Side chains at the interface of a minibinder and a Fis-like protein

The starting design is a 91-residue helical minibinder that rests its first, second and fourth helices against a mostly helical target, a putative Fis-like DNA-binding protein from Gammaproteobacteria.

Target sequence: MTNPSKDTETNNMTRRNATPLATHVRTAVMDYFEHLSDHENDELYTIVIREVEKPMLEVTLEQAGYNQSKAAKILGISRSTLRKKIAQYRIS

Starting design: SNNEEGEEGEFFRILFRFLNGPLIPKFAKRMLEQGLERAKDKDPEGYEMLQSLLKALEENPEETPELFVTIIIALVRIRLKEKKKAEEEQQ

Predicted starting complex, target first:
Amino acid sequence: MTNPSKDTETNNMTRRNATPLATHVRTAVMDYFEHLSDHENDELYTIVIREVEKPMLEVTLEQAGYNQSKAAKILGISRSTLRKKIAQYRIS
Amino acid sequence: SNNEEGEEGEFFRILFRFLNGPLIPKFAKRMLEQGLERAKDKDPEGYEMLQSLLKALEENPEETPELFVTIIIALVRIRLKEKKKAEEEQQ
Repeated sequence: MTNPSKDTETNNMTRRNATPLATHVRTAVMDYFEHLSDHENDELYTIVIREVEKPMLEVTLEQAGYNQSKAAKILGISRSTLRKKIAQYRIS
Repeated sequence: SNNEEGEEGEFFRILFRFLNGPLIPKFAKRMLEQGLERAKDKDPEGYEMLQSLLKALEENPEETPELFVTIIIALVRIRLKEKKKAEEEQQ
């Protein structure tokens, strides 16, 4: 019957969720990225991939019980590609 | 390269699937740990920023999805700062 509380919280850009420092970091770095997106989206995506890919592969391998076939299926890539990335990032 | 490089678009599809899964807290923590190791003794501002994010993650696990984007941005900023320093040393 009462679902206004959910809709009322739609515009929650207000200072409410994270610690003040986390909010500060988000604002400052988002401004930085908006400046870079005037630059080149391809470069930004490449940097994000390189920065995030190793920990994503590691966590996925853990979830798959270190079974590379299962991990590749989770990631939606070929086993051959996964093996190359594992070697690239020296994941044990 | 373009928006249709395949691997780049595929990576973000996988990432967004992860953002709806149960692995986000482990993933976010792993990213922070690796970023902290990289920034240690090289980027004090970045190191302090990542430590604050790790604390926020630990104190508010339900907010992990919101913090996750901030963590990525912080890590990318640190990487870009490293690249800019390397370019200046080459000049």

From the binder's first helix, Phe11, Ile14 and Phe18 gather around target Met56. From the second, Phe27 and Met31 cover target Val52 and Pro55, while binder Arg30 pairs with target Glu58 and Glu62. The fourth lays Ile72, Ile73, Val76 and Leu80 across a hydrophobic patch that includes target Val29, Phe33, Ile47 and Val48.

All structures and outcomes here are computed, and none has been confirmed by experiment. Mutations are always in the binder, and each candidate is made from and compared with the baseline, the best design so far.

Q: After N3K and Q34I, how well does this binder bind?

A: Probably about as well as before. Position 3, in a loop, has no lasting contact with the target either way. In the second helix, Gln34 gives up a hydrogen bond to target Glu58, and isoleucine leans on target Pro55 instead, possibly an even trade. Neither mutation is kept.

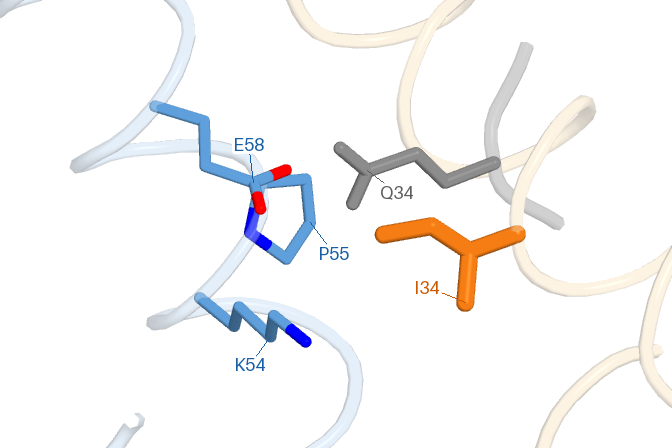
Q34I beside target Lys54, Pro55 and Glu58, with the old side chain gray, the new one orange and target residues blue. Each close-up shows one of several predicted models, with close polar atoms joined by dashes; the text counts only contacts that most of the models share.

Q: Are E8H, F18I and Q34I good or bad news for binding?

A: Neither, by prediction. In the first helix, His8 keeps target Tyr45 and adds Ile49, while the smaller Ile18 keeps target Met56 but loses Thr60. Binder Ile34 again swaps its hydrogen bond for contact with target Pro55. The whole binder shifts, blurring individual effects, and the baseline stands.

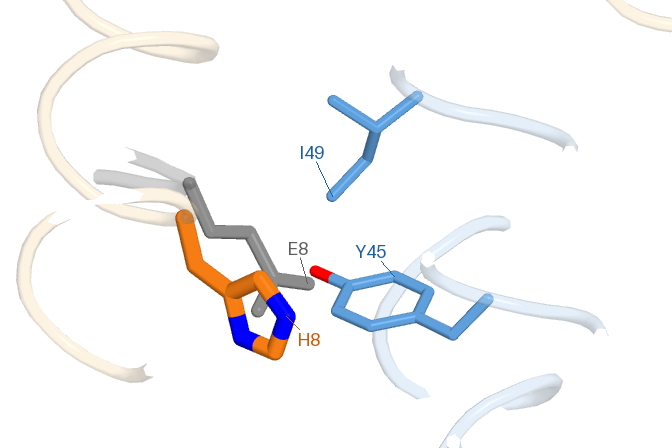
E8H near target Tyr45 and Ile49, with the old binder superimposed on the new pose.

Q: How would I14T and E59R change the binder's engagement with the target?

A: They leave predicted engagement about the same. Binder Ile14 touches target Met56, Leu75 and Ile77, and the smaller, more polar threonine retains the first two, which may be enough. Position 59, in the third helix, stays out of the interface. Neither is carried forward.

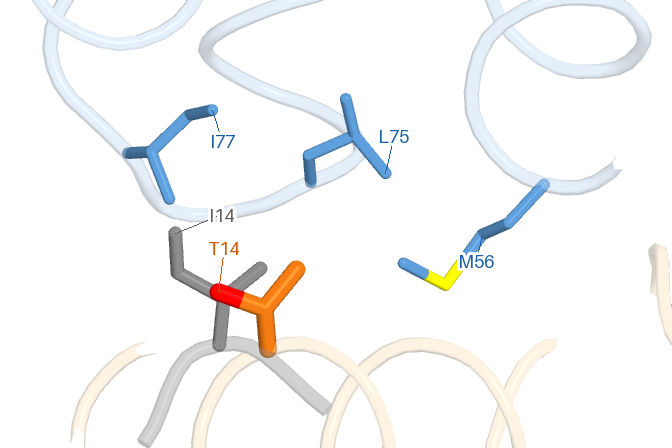
I14T with target Met56, Leu75 and Ile77.

Q: Is the candidate with R30N, A56S and I73W a stronger or weaker binder than the baseline?

A: Weaker, as predicted, and it is dropped. It cannot be placed reliably on the target, so its contacts are unknown. Asparagine cannot reproduce the salt bridges of binder Arg30, and tryptophan may be too bulky where binder Ile73 meets target Val29 and Phe33. Binder Ala56 has no regular contact to lose. No single mutation can be blamed.

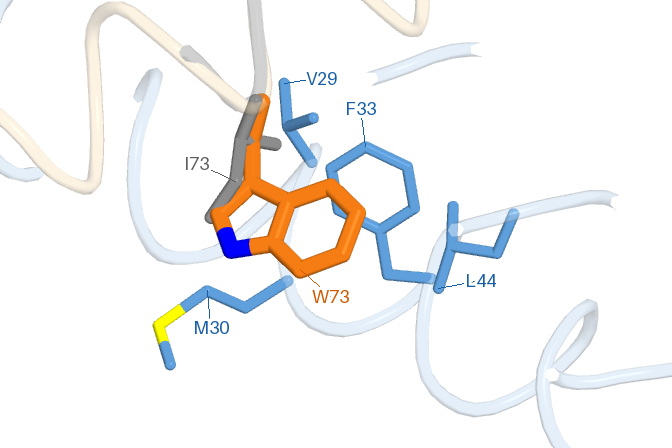
I73W overlaid on the earlier design's pose, with target Val29, Met30, Phe33 and Leu44.

Q: Relative to the baseline, would F18V and R77E be expected to raise or lower binding?

A: Raise it, most likely. Binder Val18 holds target Met56 but lets go of Thr60, and position 77, in the fourth helix, only grazes target Tyr32 with either charge. Meanwhile binder Phe16 gains target Ala22, and binder Phe12 loses target Tyr45. These contacts do not clearly explain the gain. Both mutations enter the baseline.

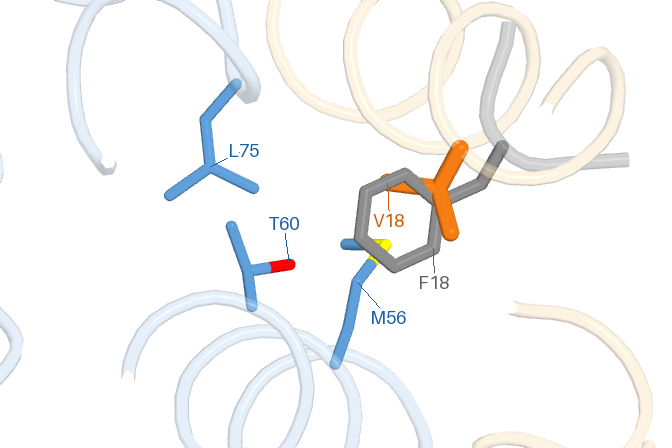
F18V near target Met56, Thr60 and Leu75, with the old binder superimposed on the new pose.

Q: With F16I and K83S in place, how well does the binder bind?

A: Probably much as before. In the first helix, Phe16 lies against target Ala22 and Arg26, and isoleucine keeps only Ala22. In the fourth, serine removes the salt bridge from Lys83 to target Glu43. The lost contacts appear dispensable, and the baseline is unchanged.

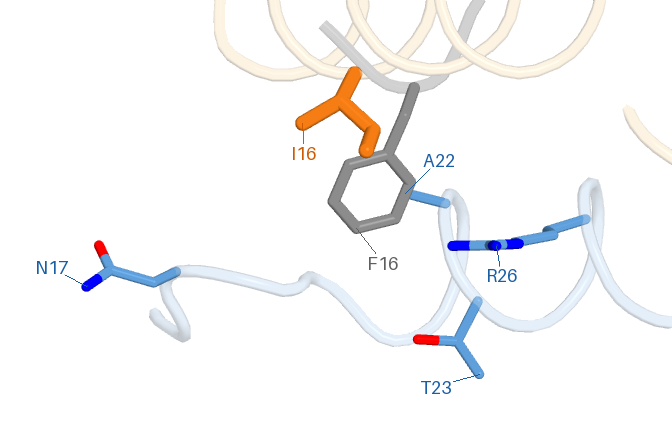
F16I with target Asn17, Ala22, Thr23 and Arg26.

Q: Would F16V and R17Q be good or bad news for binding?

A: Neither, the prediction suggests. Binder Val16 likewise keeps target Ala22 and loses Arg26. Next door, binder Arg17 hydrogen-bonds to the backbone of target Ile74. Glutamine loses that residue but stays against target Leu75 and Gly76, so the bond seems optional here. Neither mutation is kept.

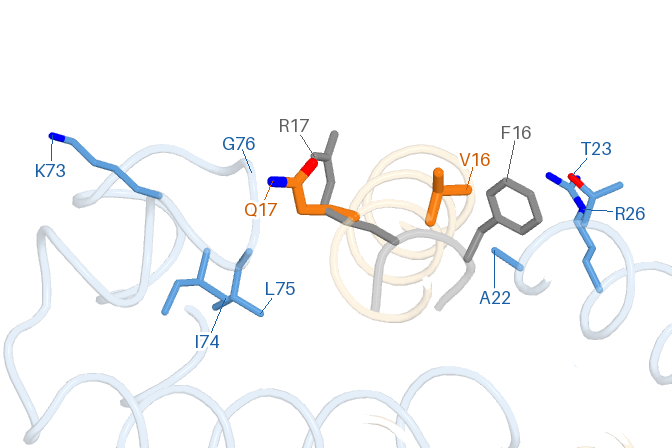
R17Q and F16V with target Ala22, Arg26, Ile74, Leu75 and Gly76.

Q: What would E10I, F16E and R30W do to engagement with the target?

A: Modelled engagement stays about level. Ile10, in the first helix, replaces a salt bridge to target Lys85 with nonpolar contact against Thr81 and Lys85. Binder Glu16 touches only target Ala22. Binder Trp30 forfeits arginine's salt bridges but lies across target Pro55, Glu58 and Val59, so its broad ring may compensate. The baseline stands.

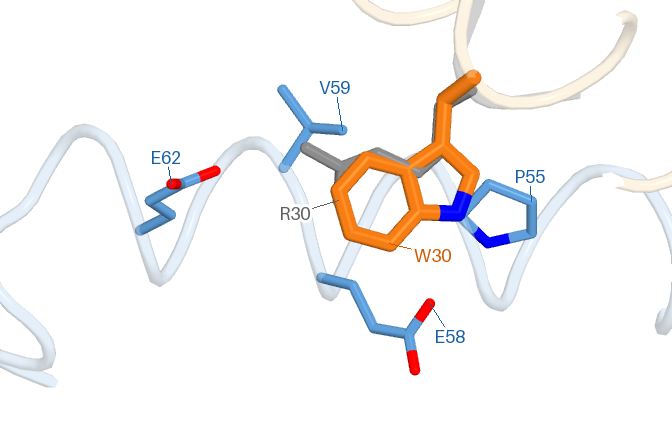
R30W with target Pro55, Glu58, Val59 and Glu62.

Q: Do R17L and F27M make a stronger or weaker binder than the baseline?

A: A weaker one, by prediction. Binder Leu17 loses arginine's hold on target Ile74, Leu75 and Gly76, while Met27 in the second helix keeps phenylalanine's target partners, Val52, Pro55 and Met56. Binder Ile14 also leaves target Leu75 and Ile77, suggesting a less well seated first helix. The pair is dropped.

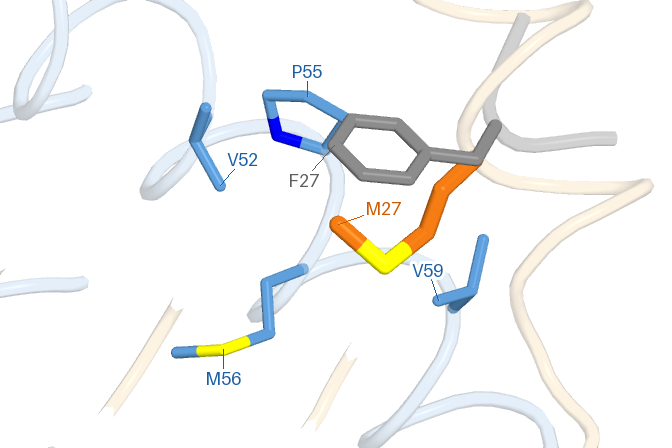
F27M with target Val52, Pro55, Met56 and Val59.

Q: Should R17L and F27Y be expected to raise or lower binding?

A: Neither; binding likely stays about the same. Binder Leu17 now just brushes arginine's former partners. Binder Tyr27 leaves target Val52 and Pro55, keeps Met56, reaches Val59 and hydrogen-bonds to Thr60. Since the previous candidate shares R17L, the difference points to position 27, where tyrosine seems to serve better than methionine. The baseline remains.

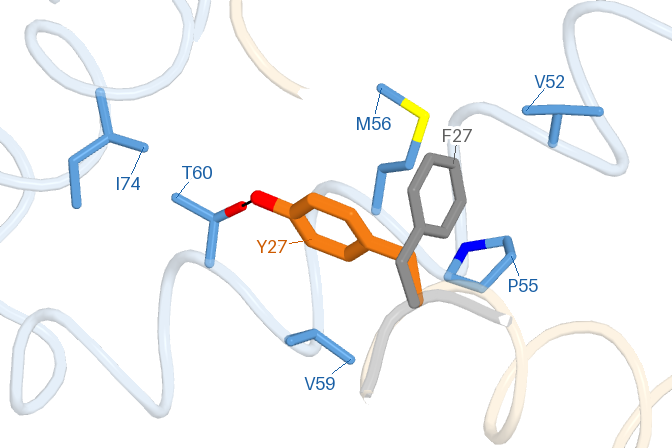
F27Y with target Val52, Pro55, Met56, Val59 and Thr60.

Q: After F11Y and R30V, how well does this binder bind?

A: Probably far less well than before, and no dependable bound arrangement emerges. Binder Phe11 sits against target Ile49 and Val52, where an added hydroxyl might be buried without a partner. Valine at binder position 30 lacks both arginine's reach and its charge. Either could be responsible, and both are discarded.

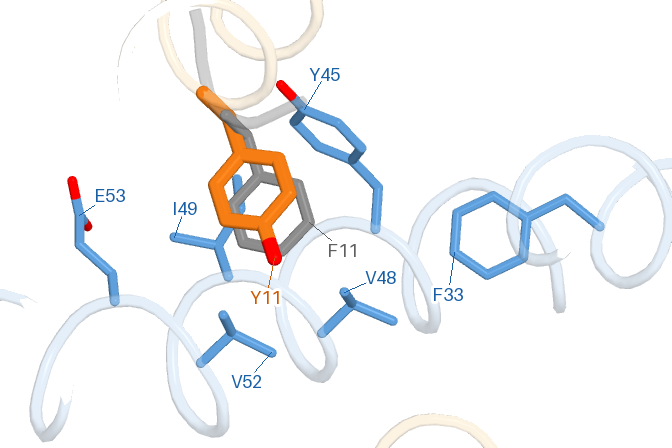
F11Y with target Tyr45, Val48, Ile49, Val52 and Glu53.

Q: Are F16L, R30N and K83R good or bad news for binding?

A: Bad news, as computed. Binder Leu16 keeps target Arg26 but not Ala22, and binder Arg83 preserves the salt bridge to target Glu43 while adding Leu44. Binder Asn30 loses target Pro55, Glu58 and Glu62, retaining only Val59. That is the likeliest cost, and since tryptophan is tolerated there, reach may matter more than charge. None is kept.

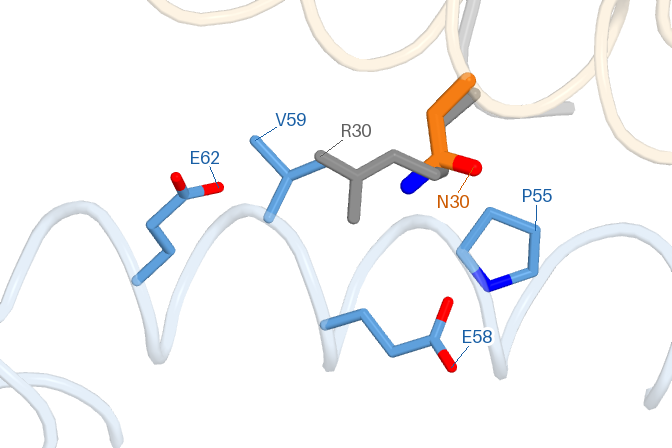
R30N with target Pro55, Glu58, Val59 and Glu62.

Q: How would F16E, E77R and K83Q change engagement with the target?

A: They strengthen predicted engagement. Binder Glu16 leaves target Arg26, nestles against Pro20 and Ala22, and hydrogen-bonds to the backbone of Leu21 and Ala22. These begin a target helix, where free backbone NH groups suit a carboxylate. The restored binder Arg77 lies against target Tyr32 and Phe33, while Gln83 gives up the salt bridge to target Glu43. The earlier candidate with F16E shows neither these hydrogen bonds nor a gain, so the credit belongs to the combination. All three enter the baseline.

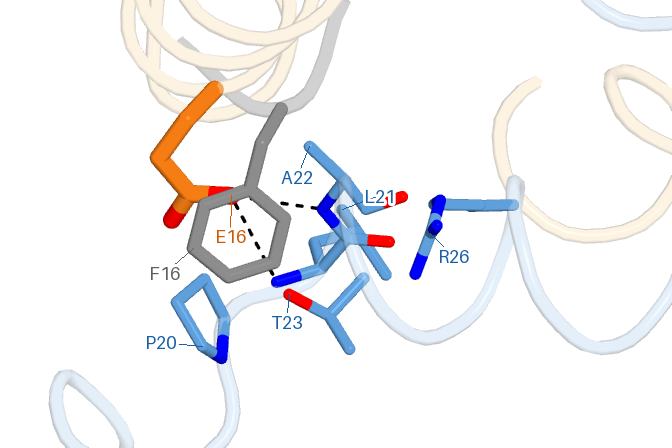
F16E with target Pro20, Leu21, Ala22, Thr23 and Arg26.

Q: Is the V76D candidate a stronger or weaker binder than the baseline?

A: Far weaker, according to the prediction. Val76, in the fourth helix, fits among target Phe33, Ile47 and Val48. Aspartate keeps Val48 and hydrogen-bonds to target Tyr32, but loses the other two. That bond probably cannot repay the cost of stripping water from a charge in so oily a patch. Valine stays.

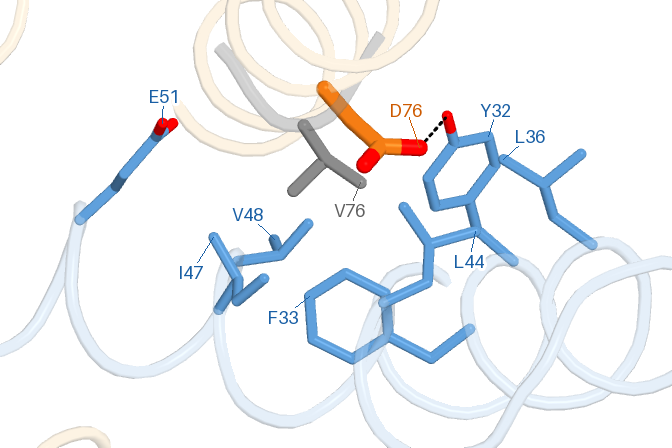
V76D with target Tyr32, Phe33, Ile47 and Val48.

Q: Relative to the baseline, would F27V be expected to raise or lower binding?

A: Raise it, most likely. In this baseline, binder Phe27 touches only target Met56, whereas valine meets Pro55, Met56 and Val59. Binder Ile14, Leu15 and Leu23 also gain target Lys85, Val25 and Thr60, respectively. The compact, branched side chain may let the first two helices settle more snugly. F27V joins the baseline.

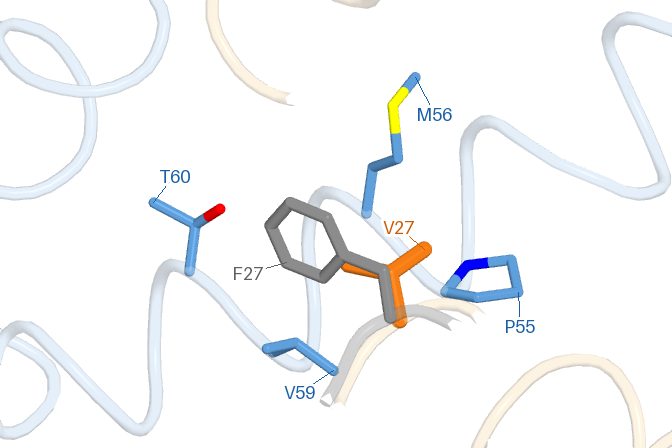
F27V with target Pro55, Met56, Val59 and Thr60.

Q: After L23G and V76I, how well does the binder bind?

A: Probably less well than before. Leu23, in the second helix, covers target Val59, Thr60 and Gln63. Glycine all but abandons that surface and may also loosen the helix. Binder Ile76 stays hydrophobic but exchanges target Ile47 for Tyr32, perhaps because of its extra bulk. The effects cannot be separated, and neither mutation is kept.

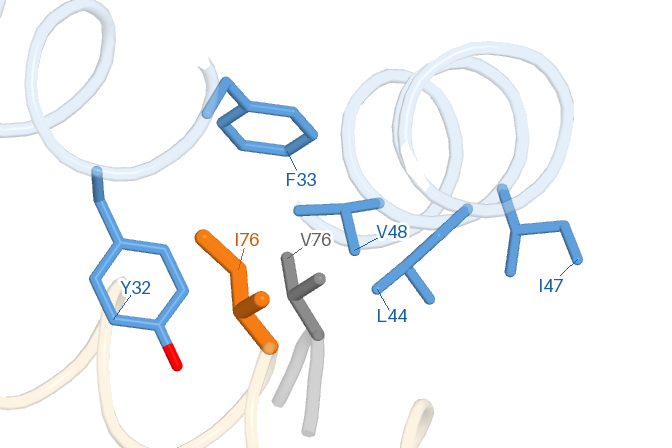
V76I with target Tyr32, Phe33, Leu44, Ile47 and Val48.

Q: Would E16I and E66T be good or bad news for binding?

A: Bad news, by prediction. An isoleucine side chain cannot hydrogen-bond to the backbone of target Leu21 and Ala22, and binder position 16 falls out of contact. Thr66, in the fourth helix, only skims target Leu21, where glutamate has no lasting contact. The lost bonds are the probable cause, which fits isoleucine being tolerated earlier in place of phenylalanine, which also lacks them. The baseline stands.

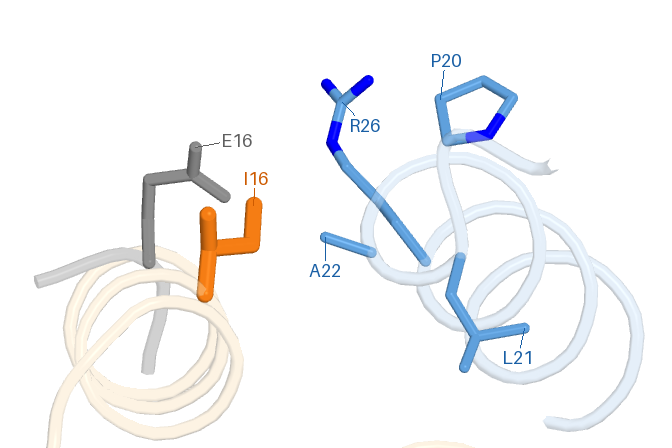
E16I with target Pro20, Leu21, Ala22 and Arg26.

Q: How would L19I and I73L alter the binder's engagement with the target?

A: They are expected to weaken it. Position 19, in the first helix, touches target Leu21 and Ala22 either way. Binder Leu73 keeps target Tyr32 but loses Val29 and Phe33, suggesting that isoleucine's branching fits this patch better, though that change is not tested alone. Both are dropped.

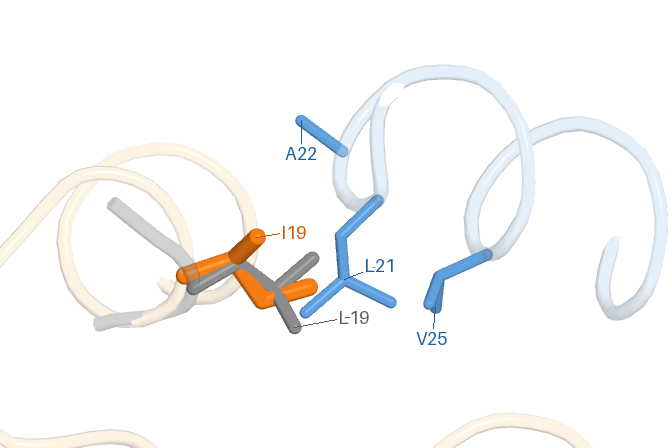
L19I with target Leu21, Ala22 and Val25.

The best design overall is the baseline reached with F27V. It differs from the start by F16E, F18V, F27V and K83Q, with position 77 back at arginine. It is predicted to bind far better than the start, and its interface is modelled with confidence.

Final design: SNNEEGEEGEFFRILERVLNGPLIPKVAKRMLEQGLERAKDKDPEGYEMLQSLLKALEENPEETPELFVTIIIALVRIRLKEQKKAEEEQQ

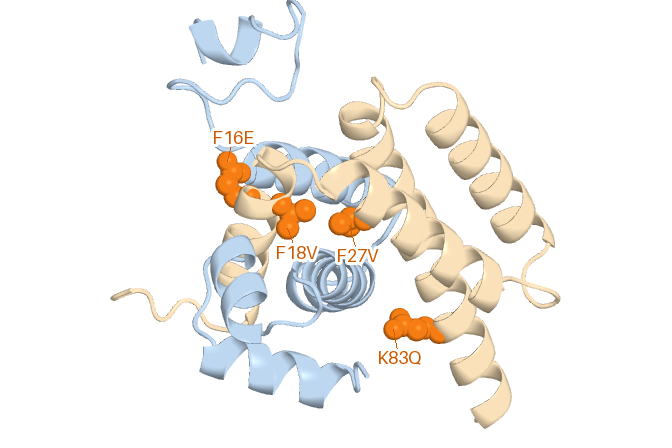
The whole final complex, with the target pale blue, the binder pale orange and side chains that differ from the start as orange spheres.

For this target, the predictions favor a closely fitted hydrophobic core. Binder Phe11 and compact valines at 18 and 27 surround target Met56, while binder Ile73 and Val76 cover the patch around target Phe33, and binder Leu23 covers target Val59, Thr60 and Gln63. Only the valines at 27 and 76 are supported by single mutations; the other preferences are inferred from combinations.

Around that core, they favor glutamate at binder position 16 to meet the backbone of target Leu21 and Ala22, accompanied by binder Arg77 against target Tyr32 and Phe33. At binder position 30 they favor a large side chain that reaches target Pro55, with arginine also pairing with Glu58 and Glu62. The clearest thing to avoid in the binder is a buried negative charge at 76. Short side chains at 30, tyrosine at 11, glycine at 23, leucine or tryptophan at 73, and Leu17 together with Met27 also call for caution, since each appears only in candidates predicted to bind less well.